# Side-chain swaps in a minibinder against a Kineococcus sigma24 family protein

The target is a DNA-directed RNA polymerase specialized sigma24 family protein from Kineococcus.

Target sequence: MSQGFEEFVVRRGPALQRLARGLVPDPADAADVVEEVLARALLGWRRIGDGADPVVQVDRMLVRESAARRRRMVRGRRPPAAVTVPPGAGNGPDDRDALFAAVRALPPAQRAAVALRHLDGLSDERIAAVLGTTPAAVRADADRGLAALRARVPSPS

Starting binder: GFERLSMREIVRRYPGAYESFRALFLGVARYALRKGLVDEEEYRAYAERFERLAERYRRAEEEIAAE

The predicted pose of the binder on its target:
Amino acid sequence: MSQGFEEFVVRRGPALQRLARGLVPDPADAADVVEEVLARALLGWRRIGDGADPVVQVDRMLVRESAARRRRMVRGRRPPAAVTVPPGAGNGPDDRDALFAAVRALPPAQRAAVALRHLDGLSDERIAAVLGTTPAAVRADADRGLAALRARVPSPS
Amino acid sequence: GFERLSMREIVRRYPGAYESFRALFLGVARYALRKGLVDEEEYRAYAERFERLAERYRRAEEEIAAE
């Protein structure tokens, strides 16, 4: 096993968990997606850990798996049994759950850009590398997505 | 870009991270076993290694907190 995987998980795990909560279409599956991505990263760690940017590579894996799960849901897989959010399942702060749900509801490019910028904390250059696009496109999508979130998630007062 | 840090640097920069990571590490190993990516012997080796490492980080956090 290549050195550094455990350090990566310690340092990046919380960001990956937040990212999955915003990207994975069924929030009940978000933890499973993180575990799947990290298991794949563990087995490929020699290549990933020695690569140019393991943060970008693992985030790309998470984005791709989230998109694949969304495509399977659309292709006529059984709709999630919970067509509504289960009552009490998110016993965390109400604003946090509502924020993640609003991110999941964004159009695809806006969702990815907002999640990577504001839930993960990547620079627009790294986000462009994750998504295979330009920093300008990332800025536009993130700005538009953030505006849509402000319209949907009420501020106190 | 992913620069390596010493254990003490990690504990200082990411306090409390190891409370949640024990569960995450074990979940990764269980997922790999469930999907046939590793066998039972490999799973046990990963699980033991992850538990030992989590305990080392936990002790380092306690030592820094006592300073």

All structures and binding outcomes here are computed predictions, not measurements.

## R4E+G27S

R4E+G27S is predicted to destabilize the complex severely. In the starting binder, loop residue R4 forms a salt bridge with target E7, and G27 on helix 2 grazes target E35. The variant cannot be placed reliably, so its contacts are unknown. Charge repulsion at position 4 or crowding at position 27 could be responsible. The start remains the running best.

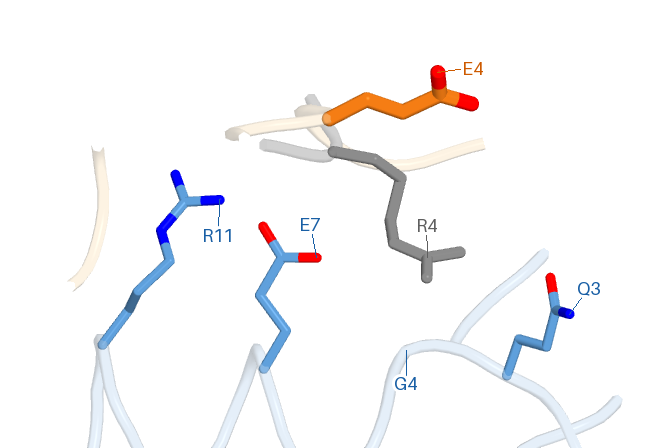
R4E, with the variant laid onto the earlier pose, shows the old side chain in gray, the new one in orange and target Q3, G4, E7 and R11 in blue. Here and below, any dashes link polar atoms that lie close in one sampled model; the description keeps to bonds found in a majority of the models.

## I10L+F25L

The calculation strongly favors I10L+F25L, which becomes the running best. On binder helix 1, L10 keeps the isoleucine's contact with target E7 and adds R11. On helix 2, L25 still lies against target E6 and V9 but trades V10 for F5. Leucine may fit this patch better than a broad, rigid ring, though the pair leaves each swap's share open.

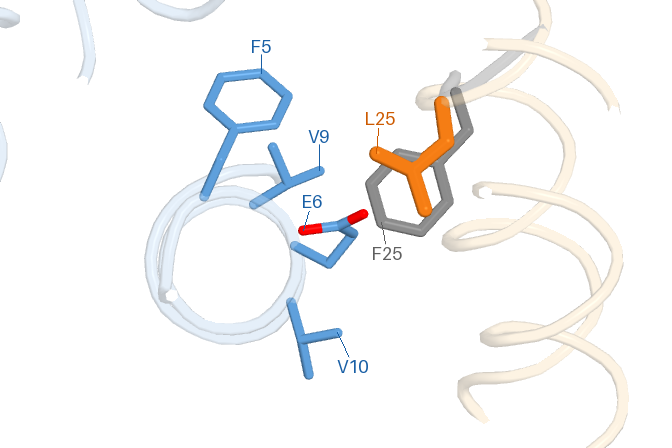
F25L is shown with target F5, E6, V9 and V10.

## G27D+V28F

G27D+V28F is expected to hurt badly and is dropped. Binder V28 on helix 2 rests on target L38 and A39, while the variant has no dependable pose. Phenylalanine may be too bulky there, and aspartate at binder position 27 may repel target E35.

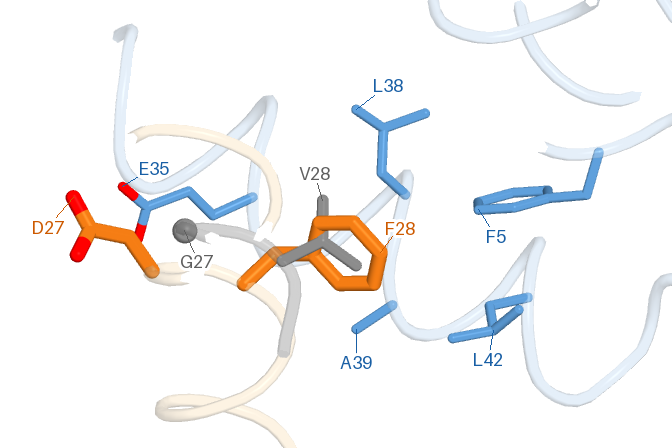
V28F and G27D appear with target F5, E35, L38, A39 and L42.

## L24W

The predicted effect of L24W is negative, so leucine stays. On binder helix 2, L24 spans target V9 and L38. Tryptophan keeps target V9 and reaches G13, P14 and Q17, but leaves L38, and binder Y31 loses target D32. The large ring seems to draw the binder away from the target helix carrying D32 and L38.

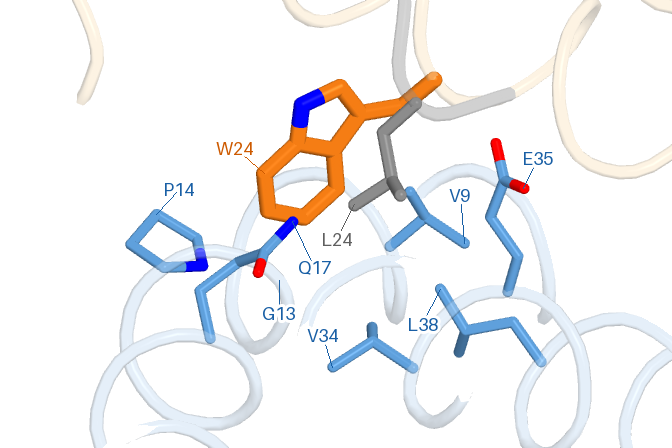
L24W is drawn among target residues including V9, G13, P14, Q17 and L38.

## F2S+L25I

F2S+L25I is disfavored by the calculation and is set aside. Binder loop residue F2 lies against target E7, F8, R11 and P54, whereas serine makes no lasting contact, and binder L5 loses target R11. Binder I25 holds target E6 and V9 but gives up F5, perhaps because isoleucine branches closer to the backbone. Either loss could outweigh the new contact between binder F21 and target V9.

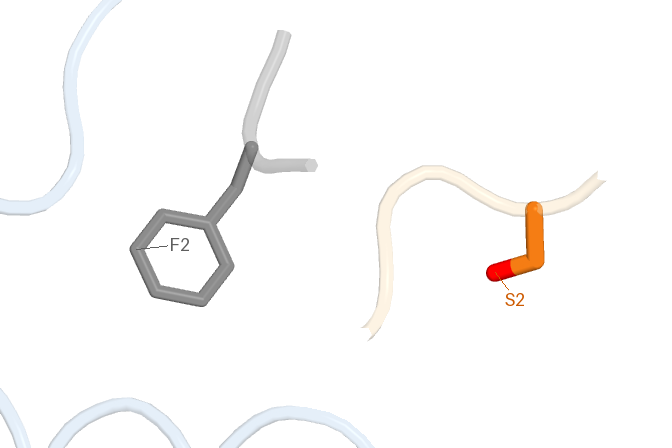
F2S is shown with the old binder laid onto the new pose and no target residue near enough to draw.

## F2H+L37M

F2H+L37M is expected to help, and both swaps carry forward. In the loop after binder helix 2, L37 meets only target L43, while the longer, flexible methionine covers A39, R40 and L43. Binder H2 gives up the phenylalanine's packing and merely brushes target G49. The backbone hydrogen bonds from binder E3 and L5 to target R11 and E7 also disappear. Methionine plausibly supplies the gain, although it is not tested alone, and those N-terminal contacts appear dispensable.

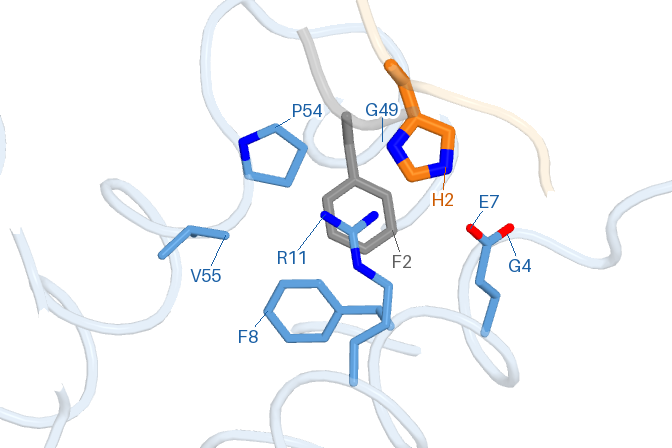
F2H appears with target residues including E7, F8, R11, G49 and P54.

## F21V

F21V leaves the prediction about level and is not adopted. On binder helix 2, both phenylalanine and valine contact target V10, suggesting that a smaller nonpolar side chain suffices.

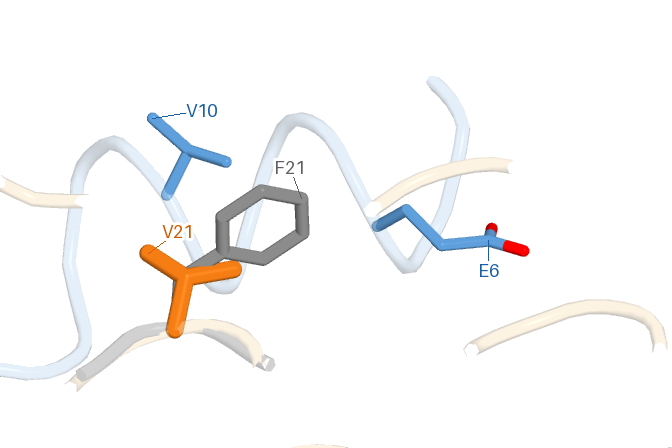
F21V is shown beside target E6 and V10.

## R4L+V28N

The calculation heavily disfavors R4L+V28N, and the running best stands. Binder R4 now only skims target S2 and E7, while binder V28 still sits on target L38 and A39. No trustworthy pose emerges for the variant. Burying a polar amide against that nonpolar patch is the likelier cost, though the swaps are not separated.

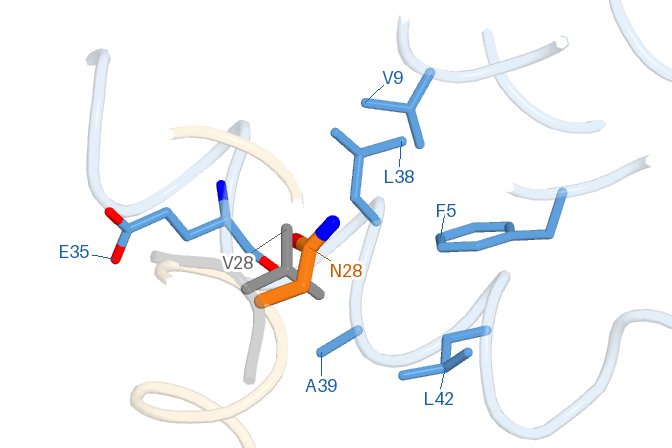
V28N is drawn with target residues including L38, A39 and L42.

## Y46V

Y46V has a large negative predicted effect, so tyrosine stays. From binder helix 3, Y46 covers target L42 and L43, but valine scarcely reaches L42. Contacts also shift elsewhere: binder L25 loses target F5, for example, and binder L10 moves from target E7 to V10. The tyrosine's reach probably helps seat the whole binder.

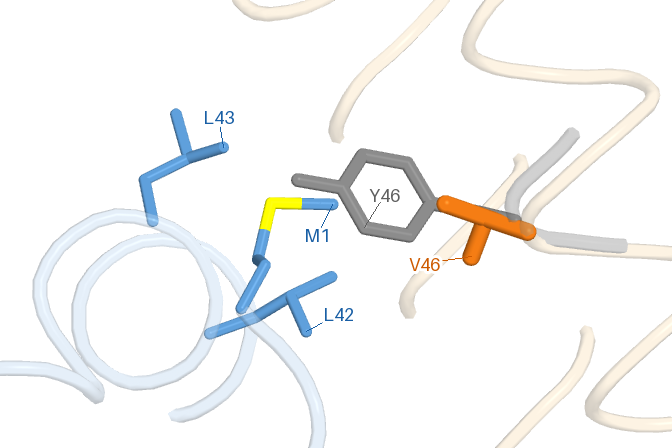
Y46V appears with target M1, L42 and L43.

## V38I

The calculation is indifferent to V38I, and valine is retained. Either side chain at this binder loop position touches target L43, and the extra carbon finds no new partner.

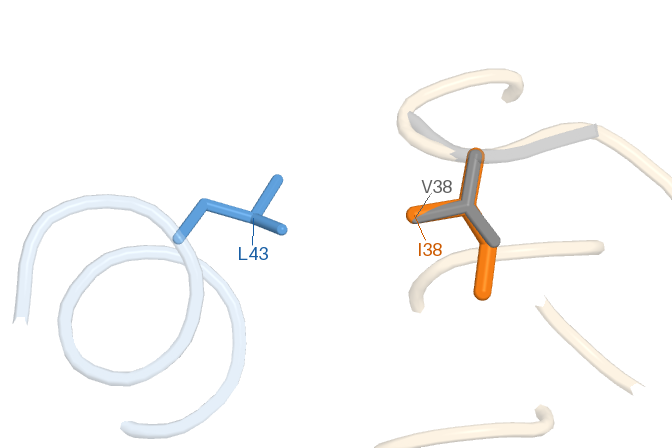
V38I is shown next to target L43.

## L25F+F50L

L25F+F50L is predicted to destabilize the complex greatly and is discarded. F50 on binder helix 3 lies against target F5, E6 and L42, whereas leucine only grazes E6. Binder F25 keeps target E6 and V9 but not F5, and binder Y46 loses target L43. Losing both contacts with target F5 may explain the drop, which a restored backbone hydrogen bond from binder E3 to target R11 does not offset.

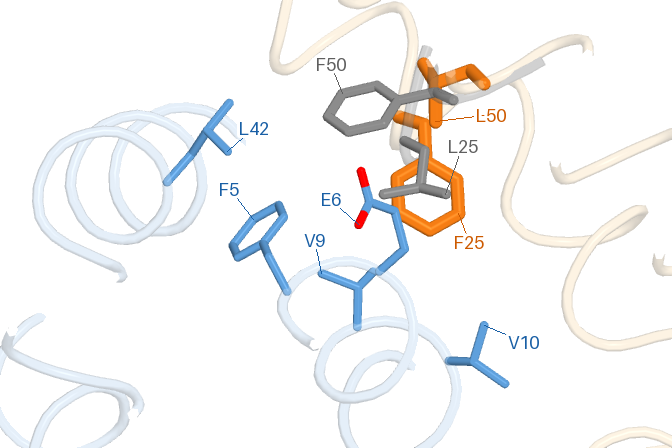
L25F and F50L are drawn with target F5, E6, V9, V10 and L42.

## L25F

On its own, L25F is expected to hurt, so the running best keeps L25. The ring retains target E6 and V9 but exchanges F5 for V10. This isolates a preference for leucine, plausibly because it reaches target F5 where neither phenylalanine nor isoleucine does. The milder penalty also suggests that F50L adds to the damage in the preceding pair.

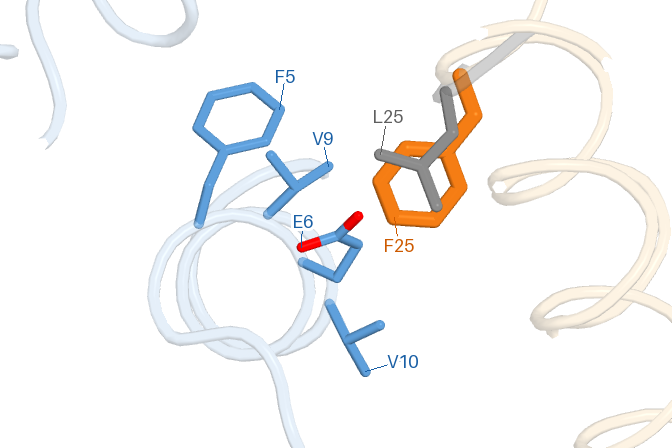
L25F appears with target F5, E6, V9 and V10.

## L53F

L53F is predicted to stabilize the complex and joins the running best. On binder helix 3, leucine touches only target E6, while phenylalanine extends to V10 as well. Binder L10 also gains target V10 as binder Y57 loses it, and binder L24 adds target V34. The larger ring probably covers the nonpolar surface around target V10 more fully.

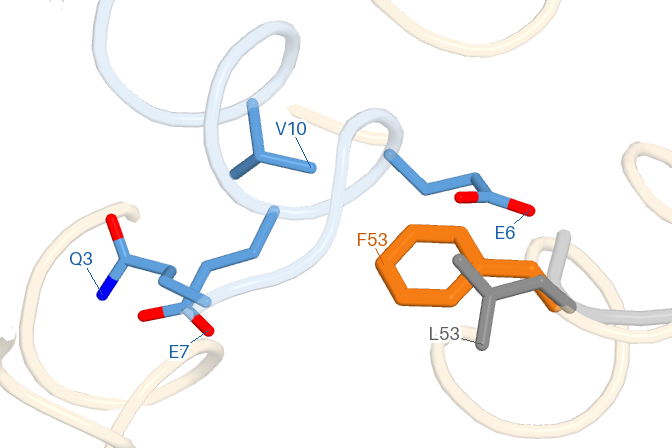
L53F is shown with target Q3, E6, E7 and V10.

## R4E+F21L

R4E+F21L makes little predicted difference and is not carried forward. Binder R4 rests on target M1 and hydrogen-bonds to its backbone, whereas E4 just brushes target E7. Binder L21 keeps target V10 and adds V9. Unless the swaps offset each other, both positions seem tolerant. That casts suspicion on G27S in R4E+G27S, although R4 has a different partner in that background.

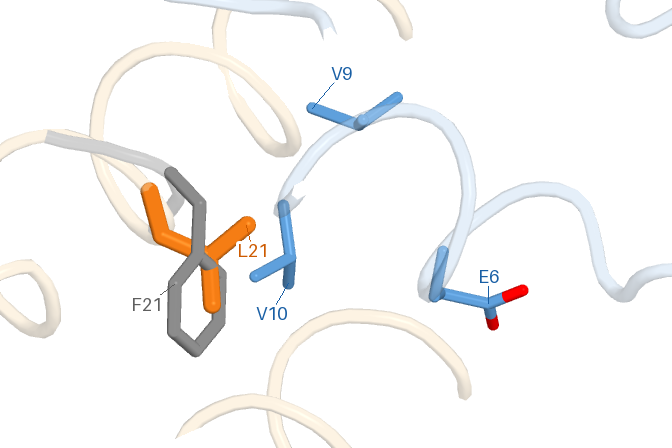
F21L is drawn beside target E6, V9 and V10.

## L10H+L24F

For L10H+L24F the predicted effect is negative, and both leucines stay. Binder H10 keeps target V10 but loses E7, and binder loop residue Y14 comes away from target V10 and R11. Binder F24 meets target V9, G13, V34 and L38, just as leucine does. The lost contacts point toward the more polar histidine, but strain from the larger ring at position 24 cannot be excluded.

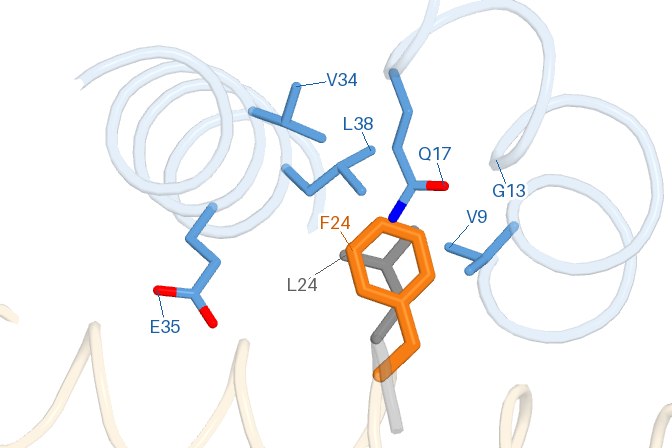
L24F appears among target residues including V9, G13, V34 and L38.

## R49K

R49K is neutral in the calculation, so arginine remains. Both side chains form a salt bridge from binder helix 3 to target E6, suggesting that either positive group serves.

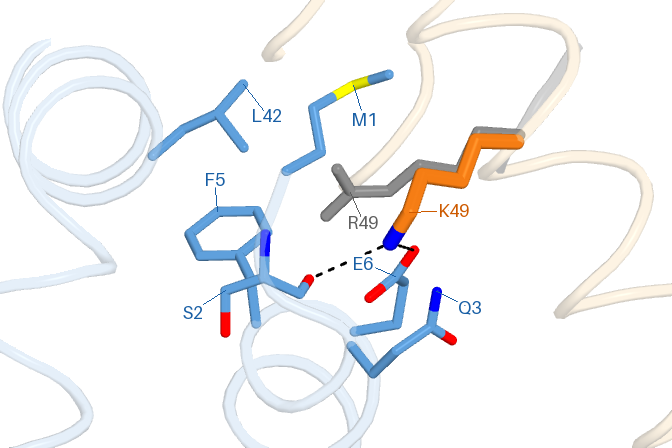
R49K is shown with target residues including F5, E6 and L42.

## The overall best design

The best design carries F2H+I10L+F25L+L37M+L53F. The calculation strongly favors it over the start and models its interface with confidence.

Final binder: GHERLSMRELVRRYPGAYESFRALLLGVARYALRKGMVDEEEYRAYAERFERFAERYRRAEEEIAAE

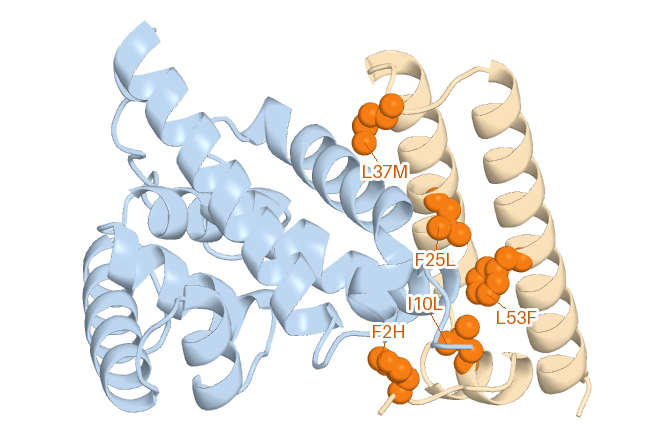
The whole final complex shows the target in pale blue, the binder in pale orange and the side chains that differ from the start as orange spheres.

## What this target wants from a binder

The predictions favor nonpolar coverage of two target helices, one bearing F5, V9 and V10 and the other L38, A39, L42 and L43. On binder helix 2, they prefer modest aliphatic side chains: L24, L25 and V28. On helix 3, they prefer aromatic reach, with Y46 over target L42 and L43, F50 over target F5 and L42, and F53 over target E6 and V10. Binder L10 and M37 extend this surface, though each is supported only by paired swaps.

Polar contacts border the modelled core. Arginine or lysine at binder position 49 pairs with target E6. Binder Y31 hydrogen-bonds to target E36 and binder R34 pairs with target D32, but no swap tests either. Binder positions 21 and 38 tolerate the other nonpolar residues tried, and the N-terminal loop's contacts appear expendable.

The calculation disfavors tryptophan at binder position 24, phenylalanine at 25 and a short side chain at 46. Paired swaps also argue, less firmly, against shrinking F50, placing histidine at 10, replacing G27 with serine or aspartate, and making position 28 bulky or polar.